User: The target is Neuromedin U from Pseudomonadota: MKRAGFTLAALLLAASWGRAALAQSESGQNDANNPLTPKITFNIHDYYVPKLTDVPDEDANQLLFRGLIPHKTFGRGQLLRFTLPLVTTPTASGHATAFGDLTLMDIIPFKSGKMELGVGPLLVAPIAGKHVTGSGKWQAGAVGLLIAPQKWGLIGSLLTYQHSFAGDDDRPETSLMTFQPLLIYNLPKGFYMRSTGTWTFDLEKAGDYIPLGLGVGKVWQVGKTTINGFVEPQYSVWTNGAGTPQWQIFVGLNFQFALAAK
The starting binder is a nanobody, numbered sequentially along its chain: DVQLVESGGGLVQAGGSLGLSCAASGTVPKDSTMGWYRQAPGKQREMVATSDSDGTTKYADSAKGRFTISRDNAKNTVYLQMNSLKPEDTAVYYCNYALRLFGSVRLEYWGQGTQVTVSS

In silico complex, binder last:
């Protein structure tokens, strides 16, 4: 059953009635798409995979609950990012749906000239509800971000590495590297174009893919909350390994709140 | 749609041998992991042996030195040769096929199981 992508699209259509509080400036619009922005953020993201490489007539879905929590620890401002997927994967008799593994990143931001940078540790907790929706492994690694705001938009990238170190001995080791280019081109009235496909490289087995996407989004305000919605179809221009996504549709709804702490 | 059918189970005396096979209907991508699992009465299903796409095998401690997994990709079939069988090996044996899709998400197919009974 193909569900989550259409549900999020309906929410985006309903949210269009709030356009009266349109985004103000191009730099303010960039904050909505800048992953280093130090605001409490909640994200509902969906990846619908209508086509898997070499697995005919099967689809999959990941509904992601994400957030960003600014905090100060050891005298430094930091950004805690979490991701909890709700995974739908094919089975012989249909589909199975359960939560996947929890990813946590703690990002230390800093600047070098006009560049905004971030680095930090990454941890994956194997809390999946089903064997098919998670790894069964604790994983550790690192995240790096490079963001270059522009007058016309935003250029950046996010790089992650993770490797398993504990967990279920009956499950395979996990070693994964990702590179997410972030290209945002701002348009009038809070609209923008985006290309943000996450390139994935499986360092243990064949499982590599390079998606390229082109999507559209809109940023608007409701009170003190910045809302950002987008749709970005993505096609893997290169794949290695069966079961990798050939087509993905990335849909998102992001909420950035004013800082909660005084 | 892939179906897995196990065969070769039955009753055997302790110390004997038994060969299991599992045939997949339909096309199985070569990147898949195939394996054998078992479930004894009142116990959880446990891994017995797996064969990865690159030929790497993994065995449970209870099976090492006695059991051998092999696969024939041309026939979409995985085998488990069980030697020096013990009454503790009595269980329903399940064949499994798994494919990593993306990240930690997997596709898994299971057979219906075949009974192995080892009498003392």
């Amino acid at each position: 059953m193909k569900r989550a992508g259409f549900t999020l699209a309906a929410l985006l259509l309903a949210a269009s009635w709030g356009r009266a509080a349109l985004a103000q400036s191009e730099s303010g619009q960039n904050d909505a798409n800048n992953p280093l922005t130090p605001k409490i953020t909640f994200n509902i993201h969906d990846y619908y995979v209508p086509k898997l490489t070499d697995v005919p007539d099967e689809d999959a879905n990941q509904l992601l609950f994400r957030g960003l929590i600014p905090h100060k620890t050891f005298g430094r401002g930091q950004l805690l990012r979490f991701t909890l997927p709700l995974v739908t994967t094919p089975t012989a008799s249909g589909h199975a749906t359960a939560f996947g593994d929890l990813t946590l990143m703690d990002i230390i931001p800093f600047k070098s000239g006009k560049m905004e940078l971030g680095v930090g540790p990454l941890l994956v907790a194997p809390i999946a509800g089903k064997h098919v929706t998670g790894s069964g492994k604790w994983q550790a690694g690192a995240v790096g971000l490079l963001i270059a705001p522009q007058k016309w938009g935003l250029i950046g990238s996010l790089l992650t590495y993770q490797h398993s170190f504990a967990g279920d001995d009956d499950r395979p080791e996990t070693s994964l590297m990702t590179f997410q280019p972030l290209l945002i081109y701002n348009l009038p009235k809070g609209f923008y174009m985006r290309s943000t496909g996450t390139w994935t490289f499986d360092l243990e087995k064949a499982g590599d893919y390079i998606p390229l996407g082109l999507g559209v989004g809109k940023v608007w305000q409701v009170g003190k909350t910045t809302i950002n919605g987008f749709v970005e179809p993505q096609y893997s221009v290169w794949t290695n390994g069966a079961g990798t996504p050939q087509w993905q549709i990335f849909v998102g709804l992001n909420f950035q709140f004013a800082l909660a702490a005084k | 749609d892939v179906q897995l059918v196990e065969s070769g189970g039955g009753l055997v005396q302790a110390g004997g041998s038994l060969g299991l096979s599992c045939a997949a209907s339909g096309t199985v991508p070569k990147d898949s992991t195939m394996g054998w699992y078992r479930q004894a009465p009142g116990k959880q299903r446990e891994m017995v042996a797996t064969s990865d796409s690159d030929g790497t095998t993994k065995y449970a401690d209870s099976a090492k030195g006695r059991f051998t997994i092999s696969r024939d990709n041309a026939k979409n079939t995985v085998y488990l040769q069980m030697n020096s069988l013990k009454p503790e090996d009595t269980a329903v044996y399940y064949c499994n096929y798994a494919l990593r899709l993306f990240g930690s998400v997997r596709l898994e197919y299971w057979g219906q199981g075949t009974q192995v009974t080892v009498s003392s």

Expert: All structures and effects here are computed, from comparisons of predicted interfaces, rather than measured.

User: Is combining Pro29Arg in CDR1 with Leu101Phe, Ser104Ala and Val105Ser in CDR3 bad news for binding?

Expert: Yes, predicted binding is far worse. The original residues touch the target's Ala242, Leu52, Gly134 and Val87, among others. This candidate has no reliable docked structure, and no single mutation can be blamed.

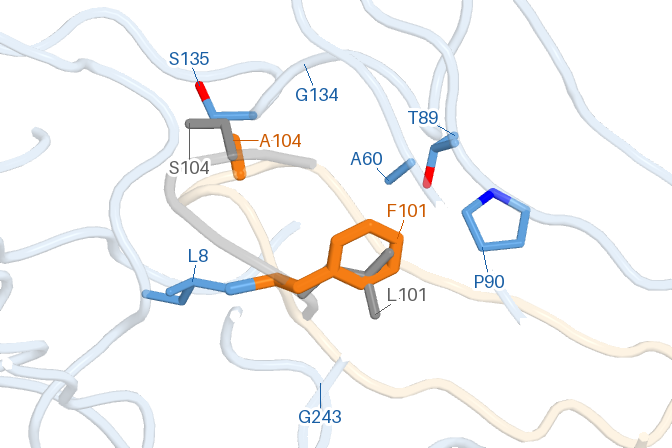
Leu101Phe and Ser104Ala near target Pro90, Gly134 and Ser135, with old side chains gray, new ones orange and target residues blue. Throughout, dashed lines are the polar contacts of just the one model drawn; a bond that most other predictions lack is treated as absent in the text.

User: Any binding benefit from Arg106Thr in CDR3?

Expert: Yes, a predicted benefit, making this the running best. Threonine keeps the backbone hydrogen bonds to the target's Thr89 and Val132. It also removes a positive charge near target Arg171, probably relieving repulsion.

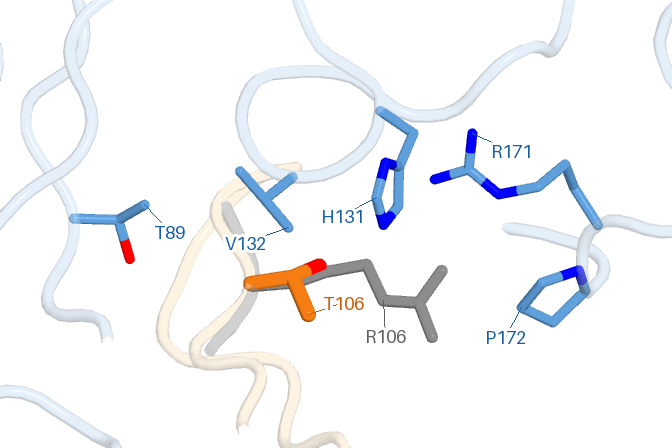
Arg106Thr with target Thr89, Val132 and Arg171.

User: What does Ser104Phe in CDR3 do to affinity?

Expert: It lowers predicted affinity. Serine lies against the target's Gly134 and Ser135, whereas the ring leaves Gly134 and reaches Gln139, Thr174 and Leu176. This largely polar patch may suit a small residue better.

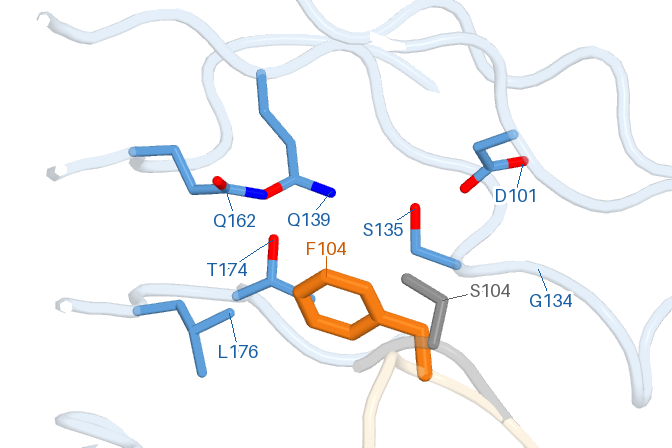
Ser104Phe with target Gly134, Ser135, Gln139 and Leu176.

User: Are Leu99Ile, Arg100Lys, Phe102Gly and Thr106Arg together, all in CDR3, bad news?

Expert: Yes, modelled binding falls sharply, with no dependable placement on the target. Glycine removes a ring that nestles among target Val49, Leu52, Tyr209 and Pro245, and arginine restores the charge previously near target Arg171. Both are plausible causes, but neither is isolated.

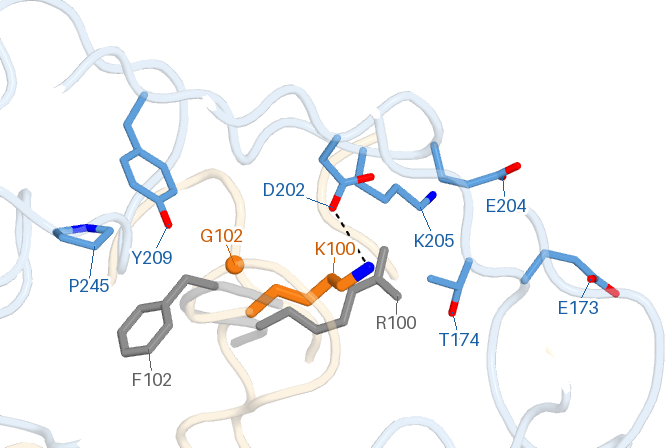
Arg100Lys and Phe102Gly with target Asp202, Tyr209 and Pro245.

User: Any benefit from Tyr109Phe, at the end of CDR3?

Expert: None, it's a predicted liability. Tyrosine hydrogen-bonds to the target's Glu58 and rests on Thr91 and Ala92. Without the hydroxyl, the ring only grazes Glu58, and the binder's Leu101 and Phe102 also lose some packing.

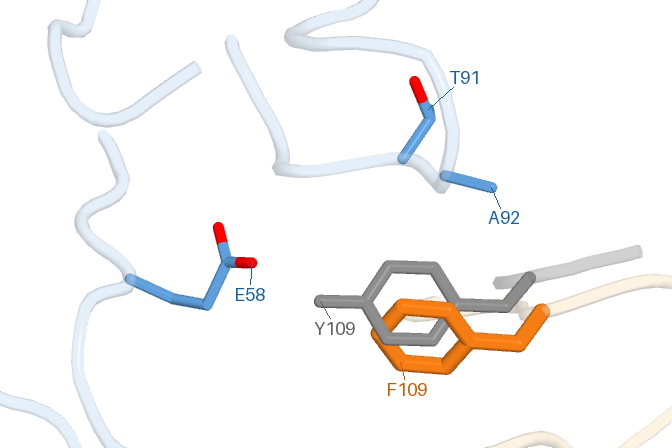
Tyr109Phe with target Glu58, Thr91 and Ala92.

User: What do Leu101Val, Phe102Gln, Gly103Leu and Thr106Ala in CDR3 do to affinity?

Expert: Together they greatly reduce predicted affinity. Val101 loses the target's Gly243, and Ala106 loses the backbone bonds to target Thr89 and Val132. Gln102 gives up most of the ring's packing, though it gains a backbone bond to target Gly243. Leu103 newly reaches target Leu176, Asp202 and Gly207, apparently without compensating.

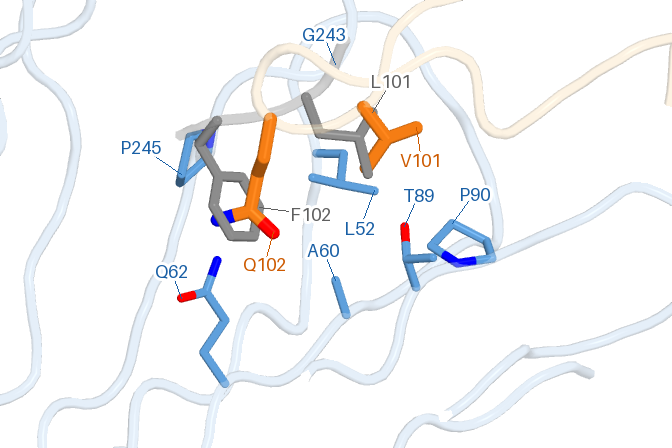
Phe102Gln and Leu101Val with target Leu52, Pro90, Gly243 and Pro245.

User: Is Leu101Pro alone bad news?

Expert: Yes, predicted binding is much worse, and no trustworthy complex emerges. Leucine fits against the target's Leu52, Pro90 and Gly243. Proline has less reach and restricts the backbone, which may distort CDR3.

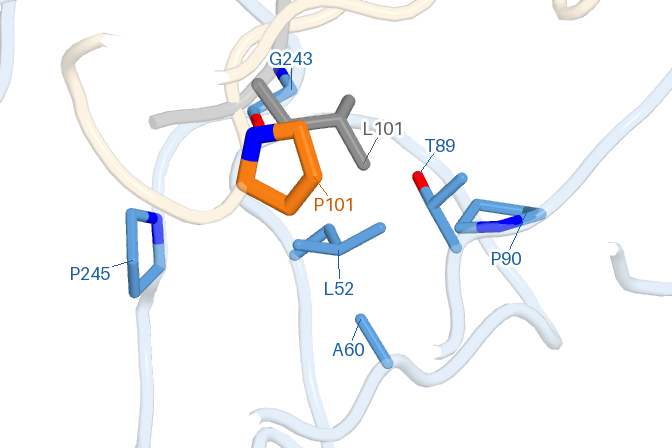
Leu101Pro with target Leu52, Pro90 and Gly243.

User: Any benefit from Arg100Phe in CDR3?

Expert: None, it's a large predicted liability, leaving the binder's position uncertain. Arginine forms a salt bridge with the target's Asp202 and lies against Lys205. An uncharged ring cannot make that bridge and probably suits these charged surroundings poorly.

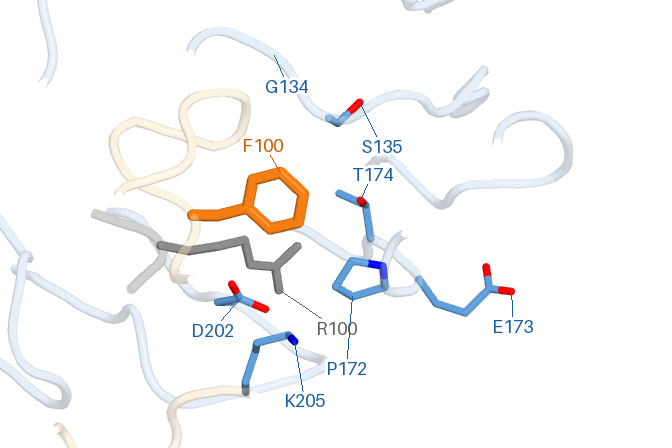
Arg100Phe with target Asp202 and Lys205.

User: What does Leu99Ile do on its own?

Expert: Nothing meaningful; predicted affinity holds steady. Both isomers touch the target's Ala242. The binder's Thr33 and Asp52 gain polar contacts with target Lys205 while its Leu101 and Phe102 lose some packing, perhaps an even trade. The running best keeps leucine.

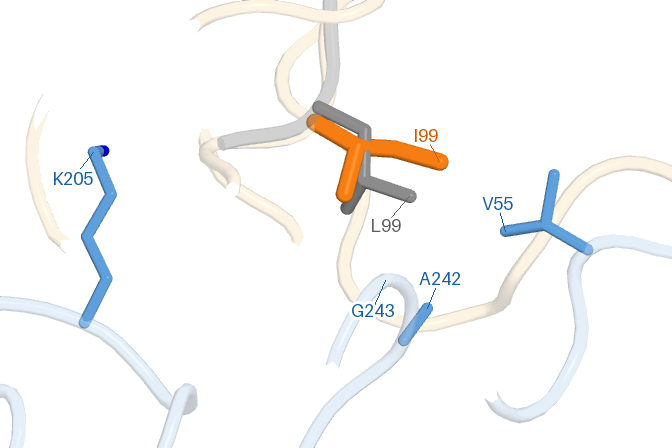
Leu99Ile with target Val55, Lys205 and Ala242.

User: Is Glu108Thr in CDR3 bad news?

Expert: Yes, computed binding drops steeply. Glutamate hydrogen-bonds to the target's His131 and packs against it and Val132. Threonine seems too short to do so and merely brushes target Pro90, Thr91 and Ala92.

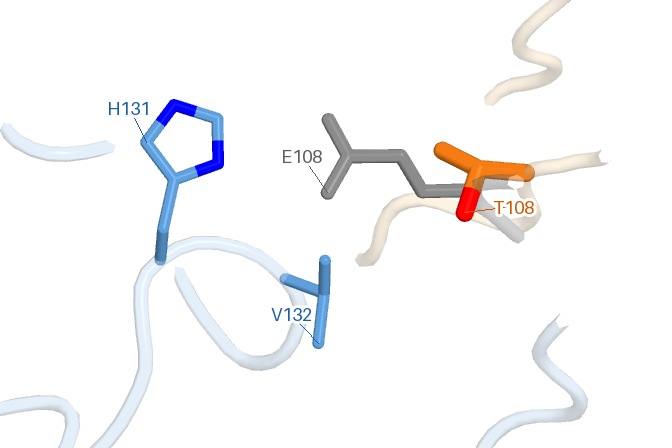
Glu108Thr with target His131 and Val132.

User: Any benefit from Tyr109Leu?

Expert: None, it's predicted to weaken binding. Leucine keeps the target's Ala92 but loses Thr91 and the hydrogen bond to Glu58. Taken with the phenylalanine result, this suggests that hydrophobic bulk alone cannot replace tyrosine.

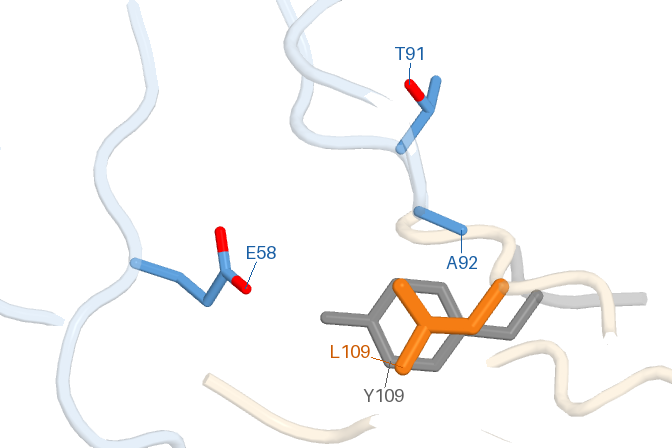
Tyr109Leu with target Glu58, Thr91 and Ala92.

User: What does Pro29Thr in CDR1 do to affinity?

Expert: It raises predicted affinity and joins Arg106Thr in the running best. Either residue touches the target's Ala242. Elsewhere, binder Thr27 gains target Pro56 and binder Met47 gains target Asp170, while binder Tyr109 loses target Glu58 and Thr91, so that hydrogen bond appears dispensable here. Removing proline may let CDR1 settle differently.

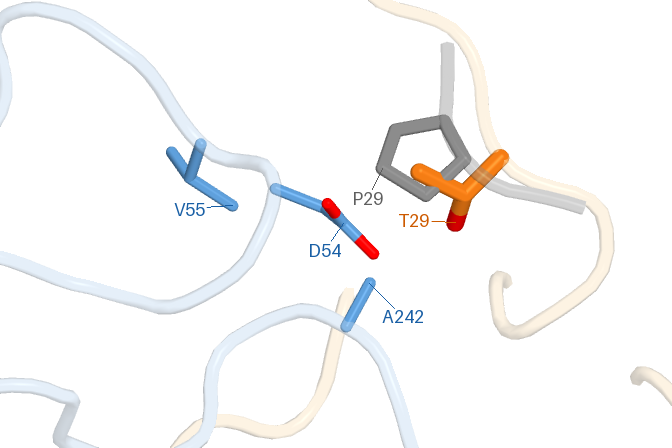
Pro29Thr with target Asp54, Val55 and Ala242.

User: Is Asp31Leu in CDR1, with Leu99Met, Phe102Met and Leu107Tyr in CDR3, bad news?

Expert: Yes, predicted binding is far poorer, and the nanobody docks differently. Leu31 lacks aspartate's hydrogen bond to the target's Ala242 backbone, and Met102 retains only target Pro245. Met99 moves from target Ala242 to Val132, and Tyr107 from target Pro90 to Arg171. The individual effects cannot be separated.

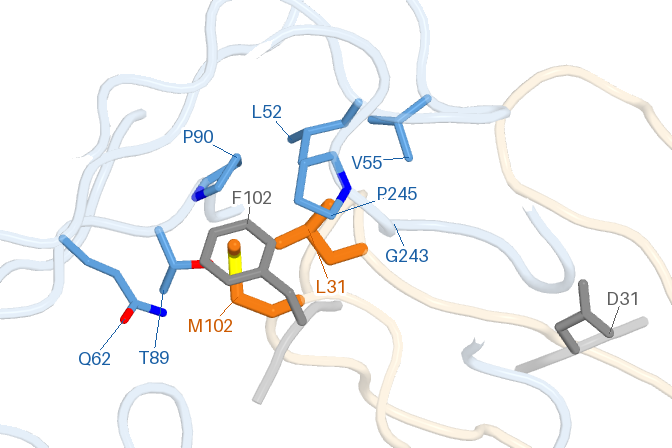
Phe102Met and Asp31Leu with target Val55, Pro90 and Pro245.

User: Any benefit from Leu99Val?

Expert: None, it's a modelled liability. Valine still touches the target's Ala242, and binder Leu107 even gains target Thr91, so the contacts don't explain the decline. Since isoleucine is tolerated, side-chain size may matter.

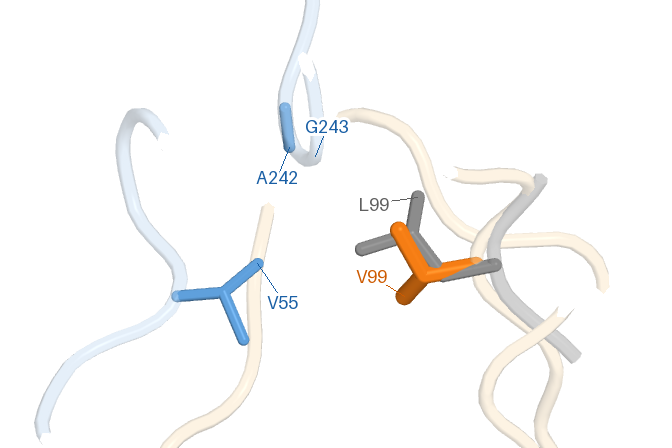
Leu99Val with target Val55, Ala242 and Gly243.

User: What does Lys58Leu in CDR2, with Arg100Lys, Gly103Pro and Val105Ala in CDR3, do to affinity?

Expert: The set raises predicted affinity and becomes the running best. Leu58 loses lysine's hydrogen bond to the target's Asp169 backbone but packs against Asp170 and Arg171. Lys100 forms a salt bridge with target Asp202, which arginine no longer makes in the preceding best. Pro103 meets target Gln62, where glycine has no steady contact, and Ala105 loosens valine's hold on target Val87 and Thr89.

The binder's Phe102 also shifts from target Val49 and Leu52 toward Asp202 and Gly207, adding a backbone bond to Gly243. The loop appears to reseat, but no mutation earns the credit alone.

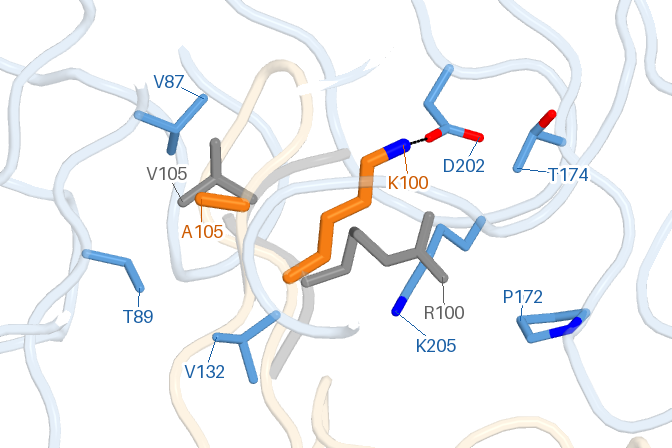
Arg100Lys and Val105Ala with target Val87, Thr89 and Asp202.

User: Is Phe102Leu bad news?

Expert: No, neither good nor bad in the prediction, so phenylalanine stays. Leucine loses the target's Asp202 and Thr244 but keeps Gly207, Tyr209 and the backbone bond to Gly243. In this arrangement, a sizeable hydrophobic side chain seems sufficient.

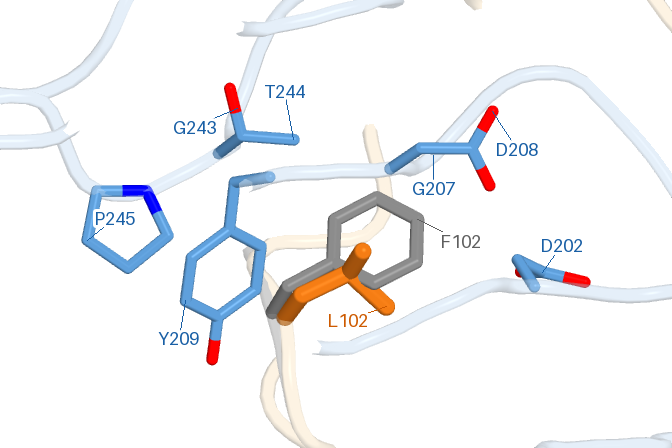
Phe102Leu with target Gly207, Tyr209 and Gly243.

User: Which candidate is best overall, and what does this target want?

Expert: The best carries Pro29Thr, Lys58Leu, Arg100Lys, Gly103Pro, Val105Ala and Arg106Thr. Its interface is confidently modelled, and its predicted binding is far better than the starting nanobody's.

Its sequence is: DVQLVESGGGLVQAGGSLGLSCAASGTVTKDSTMGWYRQAPGKQREMVATSDSDGTTLYADSAKGRFTISRDNAKNTVYLQMNSLKPEDTAVYYCNYALKLFPSATLEYWGQGTQVTVSS

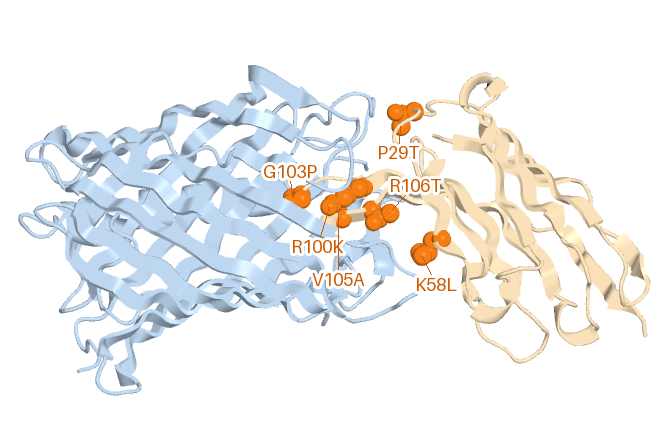
The whole final complex, target pale blue and binder pale orange, with side chains that differ from the start as orange spheres.

The predictions favor an interface carried mainly by CDR3. On the binder, they favor a positive residue at 100 facing target Asp202, leucine at 101 against target Leu52 and Pro90, and phenylalanine or leucine at 102 against target Tyr209. They prefer a small residue at 104, threonine at 106 with its backbone bonded to target Thr89 and Val132, glutamate at 108 for target His131, and tyrosine at 109 beside target Ala92.

Around the target's Ala242, they favor binder Thr29 and either leucine or isoleucine at 99, with Asp31 retaining its hydrogen bond. Binder Leu58, Lys100, Pro103 and Ala105 are supported only as a group.

They argue against an aromatic ring at binder position 100 or 104, proline at 101, shorter side chains at 99 or 108, phenylalanine or leucine at 109, and arginine at 106 near the target's Arg171.